Biochemist: The target is a transcriptional regulator from Bifidobacterium: MSNMKRWLHEEGISYSKLASTLHQTASNISNKVNGITQWQQQDLLQLNKIYGLSADFVIGLPNSKENLEVFTR

The starting nanobody, numbered sequentially along its chain, is: QVQLVESGGGSAQPGGSLRLSCAVSGSISSINSMGWFRQAPGKQRELVARIYAIIDEANYADSVKGRFTISRDNGWNTVYLQSNSLKPEDSAVYYCNVQTYGDDPFGRLTYWGQGTQVTVSS

Modelled complex:
Amino acid sequence: MSNMKRWLHEEGISYSKLASTLHQTASNISNKVNGITQWQQQDLLQLNKIYGLSADFVIGLPNSKENLEVFTR
Amino acid sequence: QVQLVESGGGSAQPGGSLRLSCAVSGSISSINSMGWFRQAPGKQRELVARIYAIIDEANYADSVKGRFTISRDNGWNTVYLQSNSLKPEDSAVYYCNVQTYGDDPFGRLTYWGQGTQVTVSS
Repeated sequence: MSNMKRWLHEEGISYSKLASTLHQTASNISNKVNGITQWQQQDLLQLNKIYGLSADFVIGLPNSKENLEVFTR
Repeated sequence: QVQLVESGGGSAQPGGSLRLSCAVSGSISSINSMGWFRQAPGKQRELVARIYAIIDEANYADSVKGRFTISRDNGWNTVYLQSNSLKPEDSAVYYCNVQTYGDDPFGRLTYWGQGTQVTVSS
């Protein structure tokens, strides 16, 4: 399961909802999430701007940088 | 220094409601999202609801859709969770979560509250 497929499931975001946000079709998003087609540079920029996702996470690089967690008291 | 303080937890009957609040204080530069997670004993912490600031849109875990509503104040200083039609399976410690874009240009920071208990009698 790709990082994006897992993330969408955990966030409760459908392919249609993500497609609307990125101004694409649900079919295009499904193909990218399932690795049939590639994420484009504009996709990576928008996913970072809107959701804070790193490009490494979206394209599935191992050991991608994640959030630094700071526990508050 | 950033602090997240949850309130509004407690006991409820099945079918009842609780309203959780999380006040954010301290220096926060750029908010990406505010949200709520929960953890029941013996289970993994799970997302309940989150609002992403740029699009001002809420997302919900399937288990709470139609029953819970996340909202925020105009200044992004407080996030709320209106929890309606409560069920015993909603019993958990609820944690406020804030994500920022951080000071590192390639990173983001995640802040967690200390948690507030919600108990729905069976």

Structural biologist: All structures and effects of sequence changes here are computed predictions, not measurements.

Biochemist: The nanobody's Thr110, in CDR3, only grazes target Leu68, Glu69 and Val70. Is Thr110Leu predicted to weaken binding?

Structural biologist: No, binding looks unaffected. Leucine packs against Glu69, and its backbone hydrogen-bonds to those of Leu68 and Val70. These contacts bring no apparent gain, so the starting design remains our template, the best sequence so far.

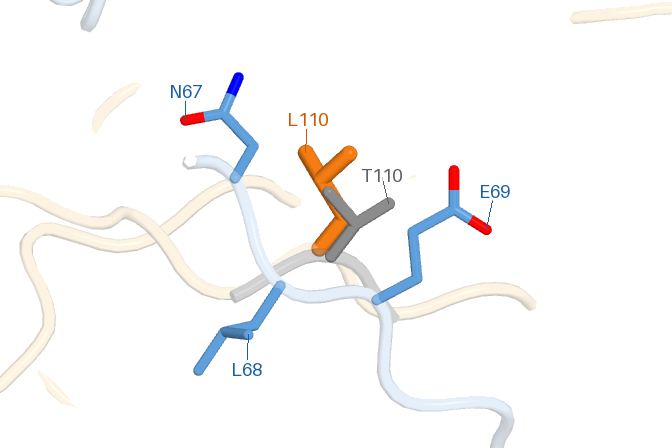
Thr110Leu near target Asn67, Leu68 and Glu69, with the old side chain gray, the new one orange and target residues blue. Throughout, dashed lines are the polar contacts of just the one model drawn; the discussion ignores those that don't recur across predictions.

Biochemist: Glu57 in CDR2 brushes target Lys17 and Thr21, while Tyr111 in CDR3 rests on target Thr72. Does Glu57Asp + Tyr111His bring stronger predicted binding?

Structural biologist: Yes, stronger binding is predicted, and this mutant becomes the template. The pose shifts, Asp57 forms a salt bridge with Lys17, and His111 has no steady contact. The shorter acid may meet the lysine better, but neither substitution can be credited separately.

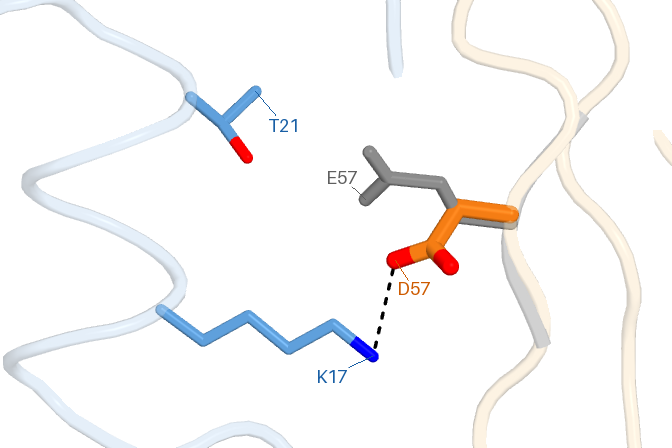
Glu57Asp with target Lys17 and Thr21.

Biochemist: Gly107 in CDR3 makes no lasting target contact. If I drop Gly107Ser from the panel, might I miss a better binder?

Structural biologist: Yes, keep it; it is predicted to bind better and is the new template. Serine makes no lasting contact either, and the nanobody's Asn32 loses its hydrogen bond to the backbone of target Ile50. The contacts don't explain the gain, though replacing a flexible glycine may steady the loop.

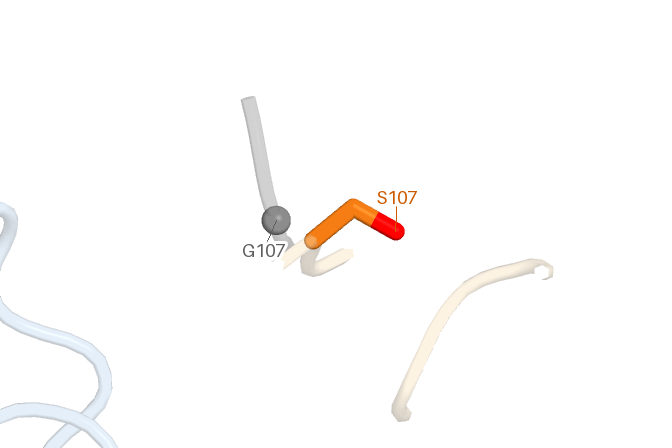
Gly107Ser, with no target residue close enough to be drawn.

Biochemist: In CDR2, Ile54 packs against target Lys49 and Ile50, while Asn59 lies against target Ile13 and hydrogen-bonds to Lys17. Does Ile54Thr + Asn59Arg weaken modelled binding?

Structural biologist: Yes, greatly, and no reliable pose emerges. Threonine offers less nonpolar surface, and arginine brings a positive charge near Lys17. Either could be responsible.

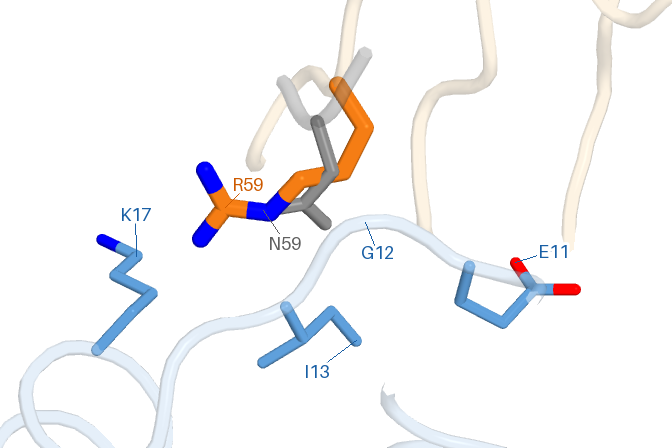
Asn59Arg with target Glu11, Gly12, Ile13 and Lys17.

Biochemist: In CDR3, Gln99 skims target Tyr51, while Arg108 hydrogen-bonds to the backbone of target Asn48 and packs against Gly52. Should Gln99Glu + Arg108Trp bind more strongly than the template?

Structural biologist: No, predicted binding weakens sharply. Glu99 gains a salt bridge with target Arg73, but Trp108 only grazes Asn48 and Gly52. Losing arginine's grip on the backbone may outweigh the new charge pair, although the two effects aren't separated.

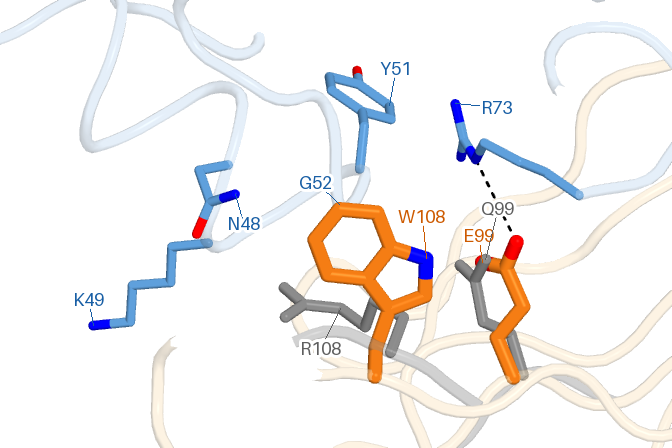
Gln99Glu + Arg108Trp with target Asn48, Lys49, Tyr51, Gly52 and Arg73.

Biochemist: Also in CDR3, Tyr101 hydrogen-bonds to the backbone of target Lys49, and Phe106 sits against target Leu45. Would skipping Tyr101Gly + Phe106Trp mean missing a better binder?

Structural biologist: No, drop it; predicted binding falls steeply, and the model cannot place the nanobody with confidence. Glycine removes a whole side chain and may loosen the loop, while tryptophan could crowd Leu45. I can't say which matters more.

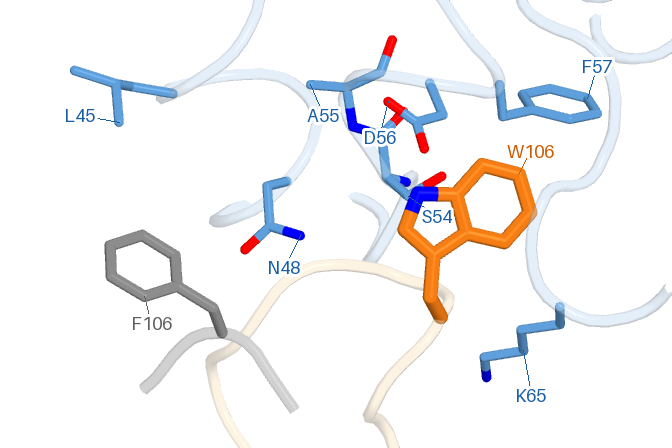
Phe106Trp, overlaid on the template's pose, with target Leu45, Asn48, Ser54, Ala55, Asp56, Phe57 and Lys65.

Biochemist: Take Asn59Arg alone, replacing the asparagine that touches target Ile13 and Lys17. Is binding expected to weaken?

Structural biologist: Yes, severely, with no dependable pose. So this substitution is enough to do the damage without Ile54Thr. A long, positive side chain probably fits poorly where a small, neutral amide sat beside a lysine.

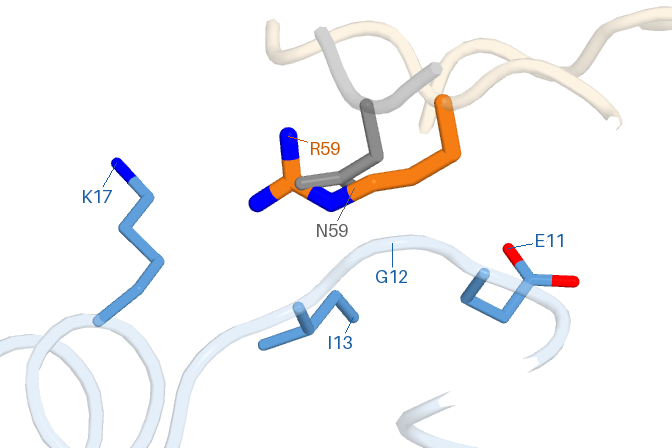
Asn59Arg with target Glu11, Gly12, Ile13 and Lys17.

Biochemist: Tyr52 in CDR2 hydrogen-bonds to target Glu11 and packs against target Tyr51; its neighbour Asp56 has no steady contact. Does Tyr52Leu + Asp56Gly strengthen predicted binding?

Structural biologist: No, it comes out much weaker, and the docking is uncertain. Leucine lacks both the flat ring and the polar group of tyrosine, though glycine could also unsettle the loop.

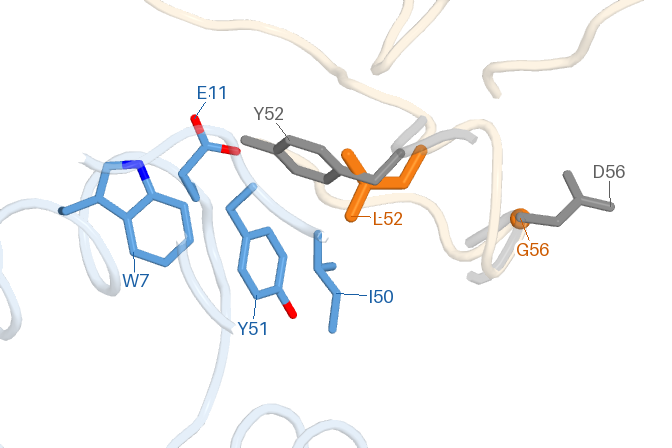
Tyr52Leu + Asp56Gly, overlaid on the template's pose, with target Trp7, Glu11, Ile50 and Tyr51.

Biochemist: Asn32 in CDR1 now only skirts the target stretch from Lys49 to Gly52. Would leaving out Asn32Lys cost me a better binder?

Structural biologist: No, leave it out; expected binding declines a long way. Lysine packs against Gly52, but the nanobody's Arg108 loses its hydrogen bond to the backbone of target Asn48. The longer, positive side chain may disturb that arginine, which also leans on Gly52.

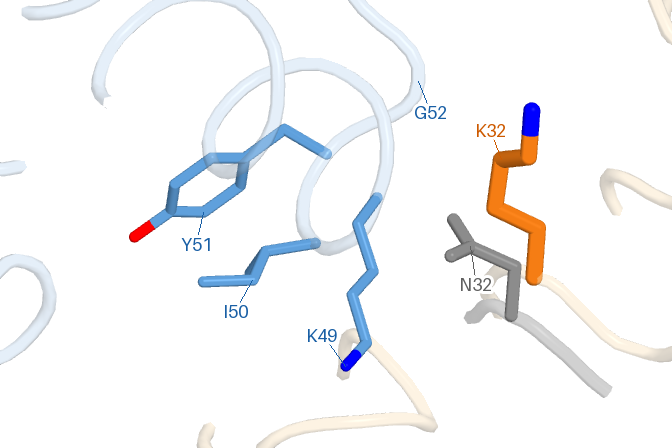
Asn32Lys with target Lys49, Ile50, Tyr51 and Gly52.

Biochemist: Tyr52Phe + Asn59Val changes the residue touching target Glu11 and Tyr51 and the one touching target Ile13 and Lys17. Does it weaken computed binding?

Structural biologist: Yes, drastically, leaving no trustworthy pose. Both new side chains keep some packing surface but cannot hydrogen-bond. That may be the cause, but this pair doesn't tell us whether phenylalanine alone would be tolerated.

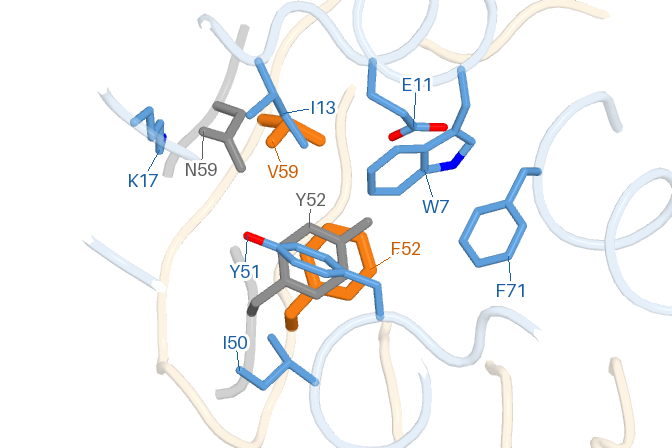
Tyr52Phe + Asn59Val with target Trp7, Glu11, Ile13, Lys17, Ile50, Tyr51 and Phe71.

Biochemist: Tyr52Ser keeps a hydroxyl at the position that meets target Glu11 and Tyr51. Is stronger binding predicted?

Structural biologist: No, it is predicted to be far weaker, without a settled pose. Serine is probably too short to reach Glu11, and it has no ring to lay against Tyr51.

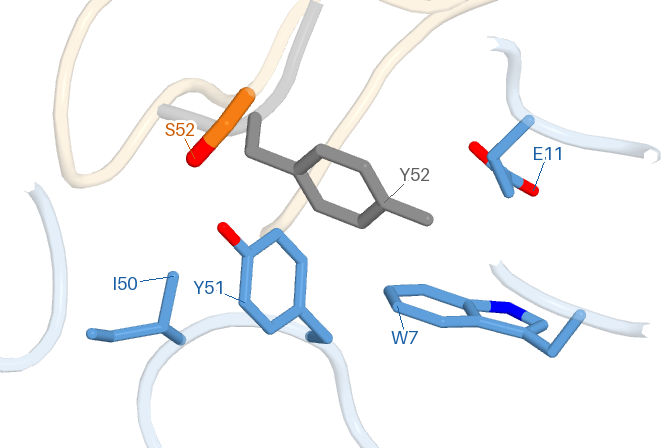
Tyr52Ser, overlaid on the template's pose, with target Trp7, Glu11, Ile50 and Tyr51.

Biochemist: Tyr52Ala puts a methyl group in place of that same tyrosine beside target Glu11 and Tyr51. Would I miss a better binder by dropping it?

Structural biologist: No, modelled binding declines heavily, and again no convincing complex forms. Together with serine, this suggests that a small side chain leaves a gap at a central part of the interface.

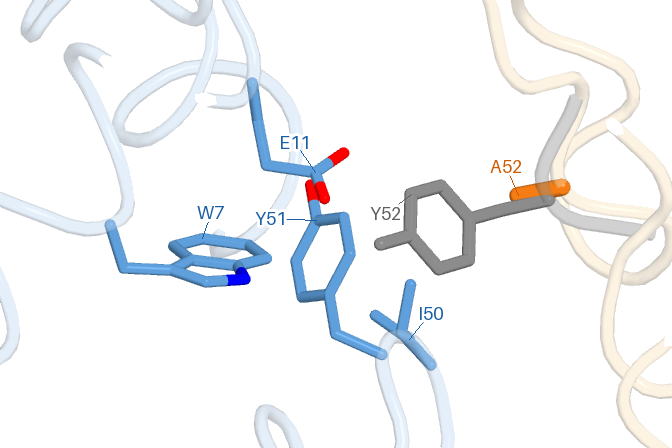
Tyr52Ala, overlaid on the template's pose, with target Trp7, Glu11, Ile50 and Tyr51.

Biochemist: Ile55 in CDR2 nestles against target Thr21, Ile50 and Tyr51. Is Ile55Val expected to weaken binding?

Structural biologist: No, it looks about the same, so the template keeps isoleucine. Valine makes only glancing contact with Thr21 and Ile50, while the nanobody's Asn32 regains its hydrogen bond to the Ile50 backbone. That may offset the lost packing, or this position may simply tolerate a slightly smaller hydrophobic residue.

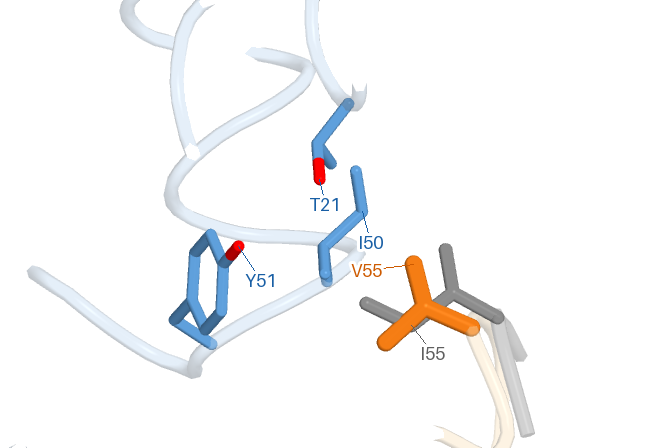
Ile55Val with target Thr21, Ile50 and Tyr51.

Biochemist: Asn32 lightly touches target Lys49 through Gly52, and Asp57 pairs with target Lys17. Does Asn32Tyr + Asp57Ile give stronger predicted binding?

Structural biologist: No, it weakens markedly, and the model finds no credible arrangement. Isoleucine cannot form the salt bridge, and tyrosine may be too bulky at position 32, as lysine may have been. The blame could lie with either.

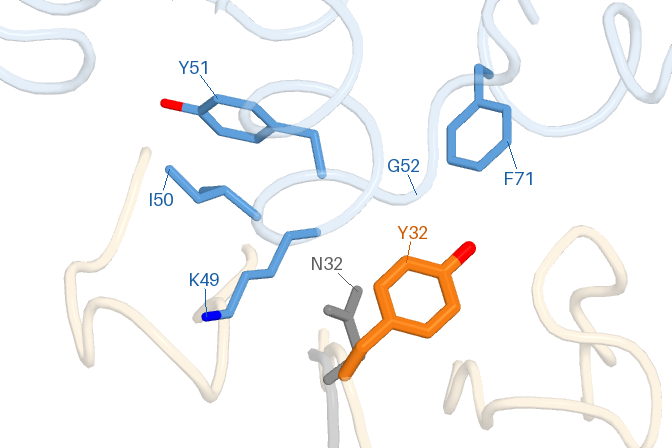
Asn32Tyr with target Lys49, Ile50, Tyr51, Gly52 and Phe71.

Biochemist: In CDR2, the backbone of Ala58 hydrogen-bonds to target Lys17, and Asn59 contacts both that lysine and Ile13. If I set aside Ala58Val + Asn59Leu, do I lose a better binder?

Structural biologist: No, predicted binding is much poorer, with no secure pose. Leucine is near asparagine in size but lacks its amide, which suggests polarity matters here. Valine's branching could also disturb the backbone next door.

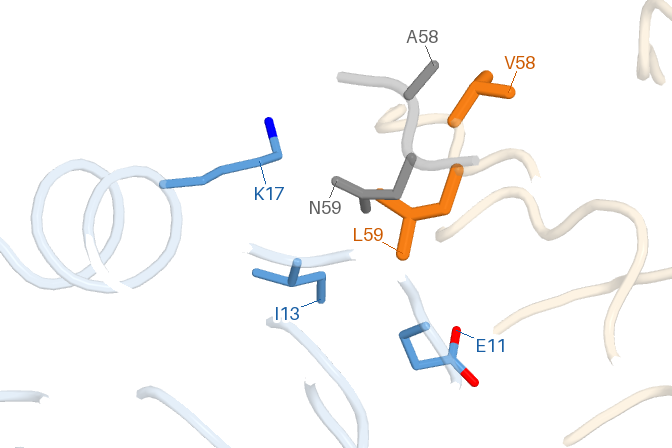
Ala58Val + Asn59Leu with target Glu11, Ile13 and Lys17.

Biochemist: Asp57 holds its salt bridge to target Lys17, and Arg108 engages target Asn48 and Gly52. Does Asp57Tyr + Arg108Leu weaken binding in the model?

Structural biologist: Yes, by a wide margin, and the pose is unresolved. Tyrosine lacks the negative charge for Lys17, and leucine's side chain cannot hydrogen-bond to the Asn48 backbone. Both losses plausibly count, in unknown proportions.

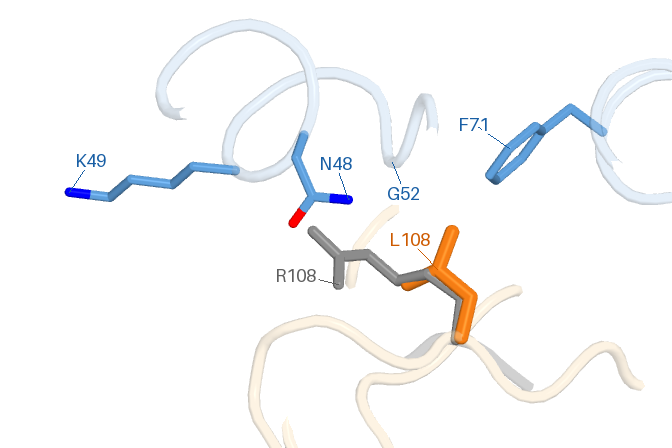
Arg108Leu with target Asn48, Lys49, Gly52 and Phe71.

Biochemist: Tyr52Trp replaces the tyrosine that hydrogen-bonds to target Glu11 and lies against Tyr51. Is it predicted to bind more strongly than the template?

Structural biologist: Yes, stronger binding is predicted, making this the template. Tryptophan packs against both Trp7 and Tyr51 of the target. It gives up the Glu11 hydrogen bond, but the nanobody's Asn59 switches from Lys17 to bond with Glu11's side chain and backbone. Meanwhile, nanobody Ile55 loses its packing on Tyr51, and Tyr101 its bond to the target's Lys49 backbone. The broader ring probably fills this aromatic patch better, and tyrosine's hydroxyl appears dispensable in this arrangement.

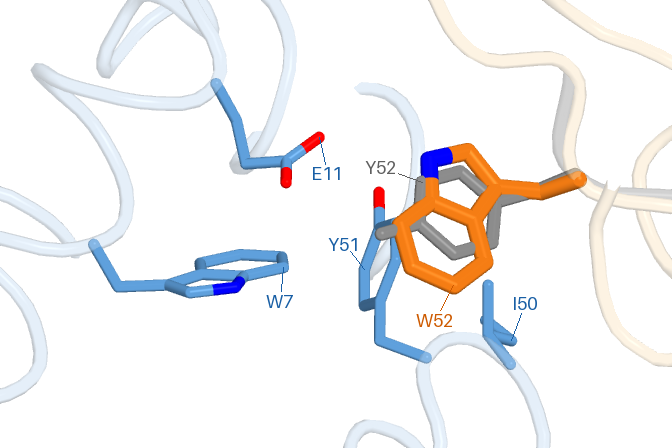
Tyr52Trp with target Trp7, Glu11, Ile50 and Tyr51.

Biochemist: Arg108 still bonds to the backbone of target Asn48 and rests on Gly52. Would dropping Arg108Gly mean missing a better binder?

Structural biologist: No, drop it; predicted binding declines. Glycine has no steady contact and the pose shifts. The nanobody's Tyr101 recovers its bond to the target's Lys49 backbone, but framework Trp112 comes off target Arg73. This single substitution supports the idea that arginine helps anchor CDR3.

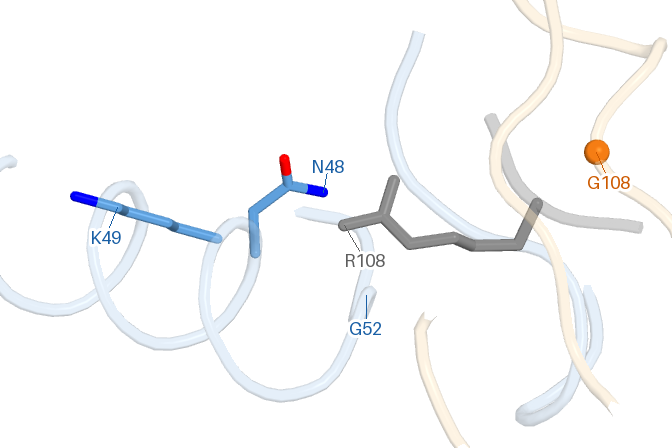
Arg108Gly with target Asn48, Lys49 and Gly52.

Biochemist: Which design is best overall?

Structural biologist: The one carrying Tyr52Trp + Glu57Asp + Gly107Ser + Tyr111His. It has a confidently modelled interface and is predicted to bind far better than the starting nanobody. Its sequence is: QVQLVESGGGSAQPGGSLRLSCAVSGSISSINSMGWFRQAPGKQRELVARIWAIIDDANYADSVKGRFTISRDNGWNTVYLQSNSLKPEDSAVYYCNVQTYGDDPFSRLTHWGQGTQVTVSS

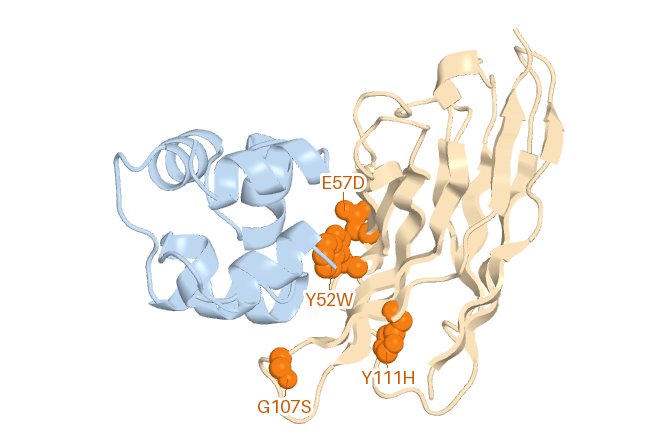
The whole final complex, with the target pale blue, the nanobody pale orange and side chains that differ from the start as orange spheres.

Biochemist: What does this target want from a binder?

Structural biologist: The predictions favor an interface built mainly on CDR2. Position 52 needs a large aromatic, best of those tried being tryptophan, against target Trp7 and Tyr51. Hydrophobic residues at 54 and 55 cover target Ile50 and Thr21, with valine tolerated at 55. Target Lys17 is met by Asp57 and the Ala58 backbone, and target Glu11 by the small, polar Asn59, along with Arg50 and Leu47, which were never varied.

In CDR3, the predictions favor arginine at 108, reaching the target's Asn48 backbone and Gly52, and serine over glycine at 107. Nanobody Thr110 and Trp112 rest on target Arg73, and framework Lys65 bonds to the target's Gly12 backbone.

They argue against small residues at 52, arginine at 59, lysine at 32 and glycine at 108. Nonpolar replacements at 57 and 59 also look unfavorable, though these appeared only alongside other substitutions. An added contact is not enough in itself, especially when it comes at the expense of one of these anchors.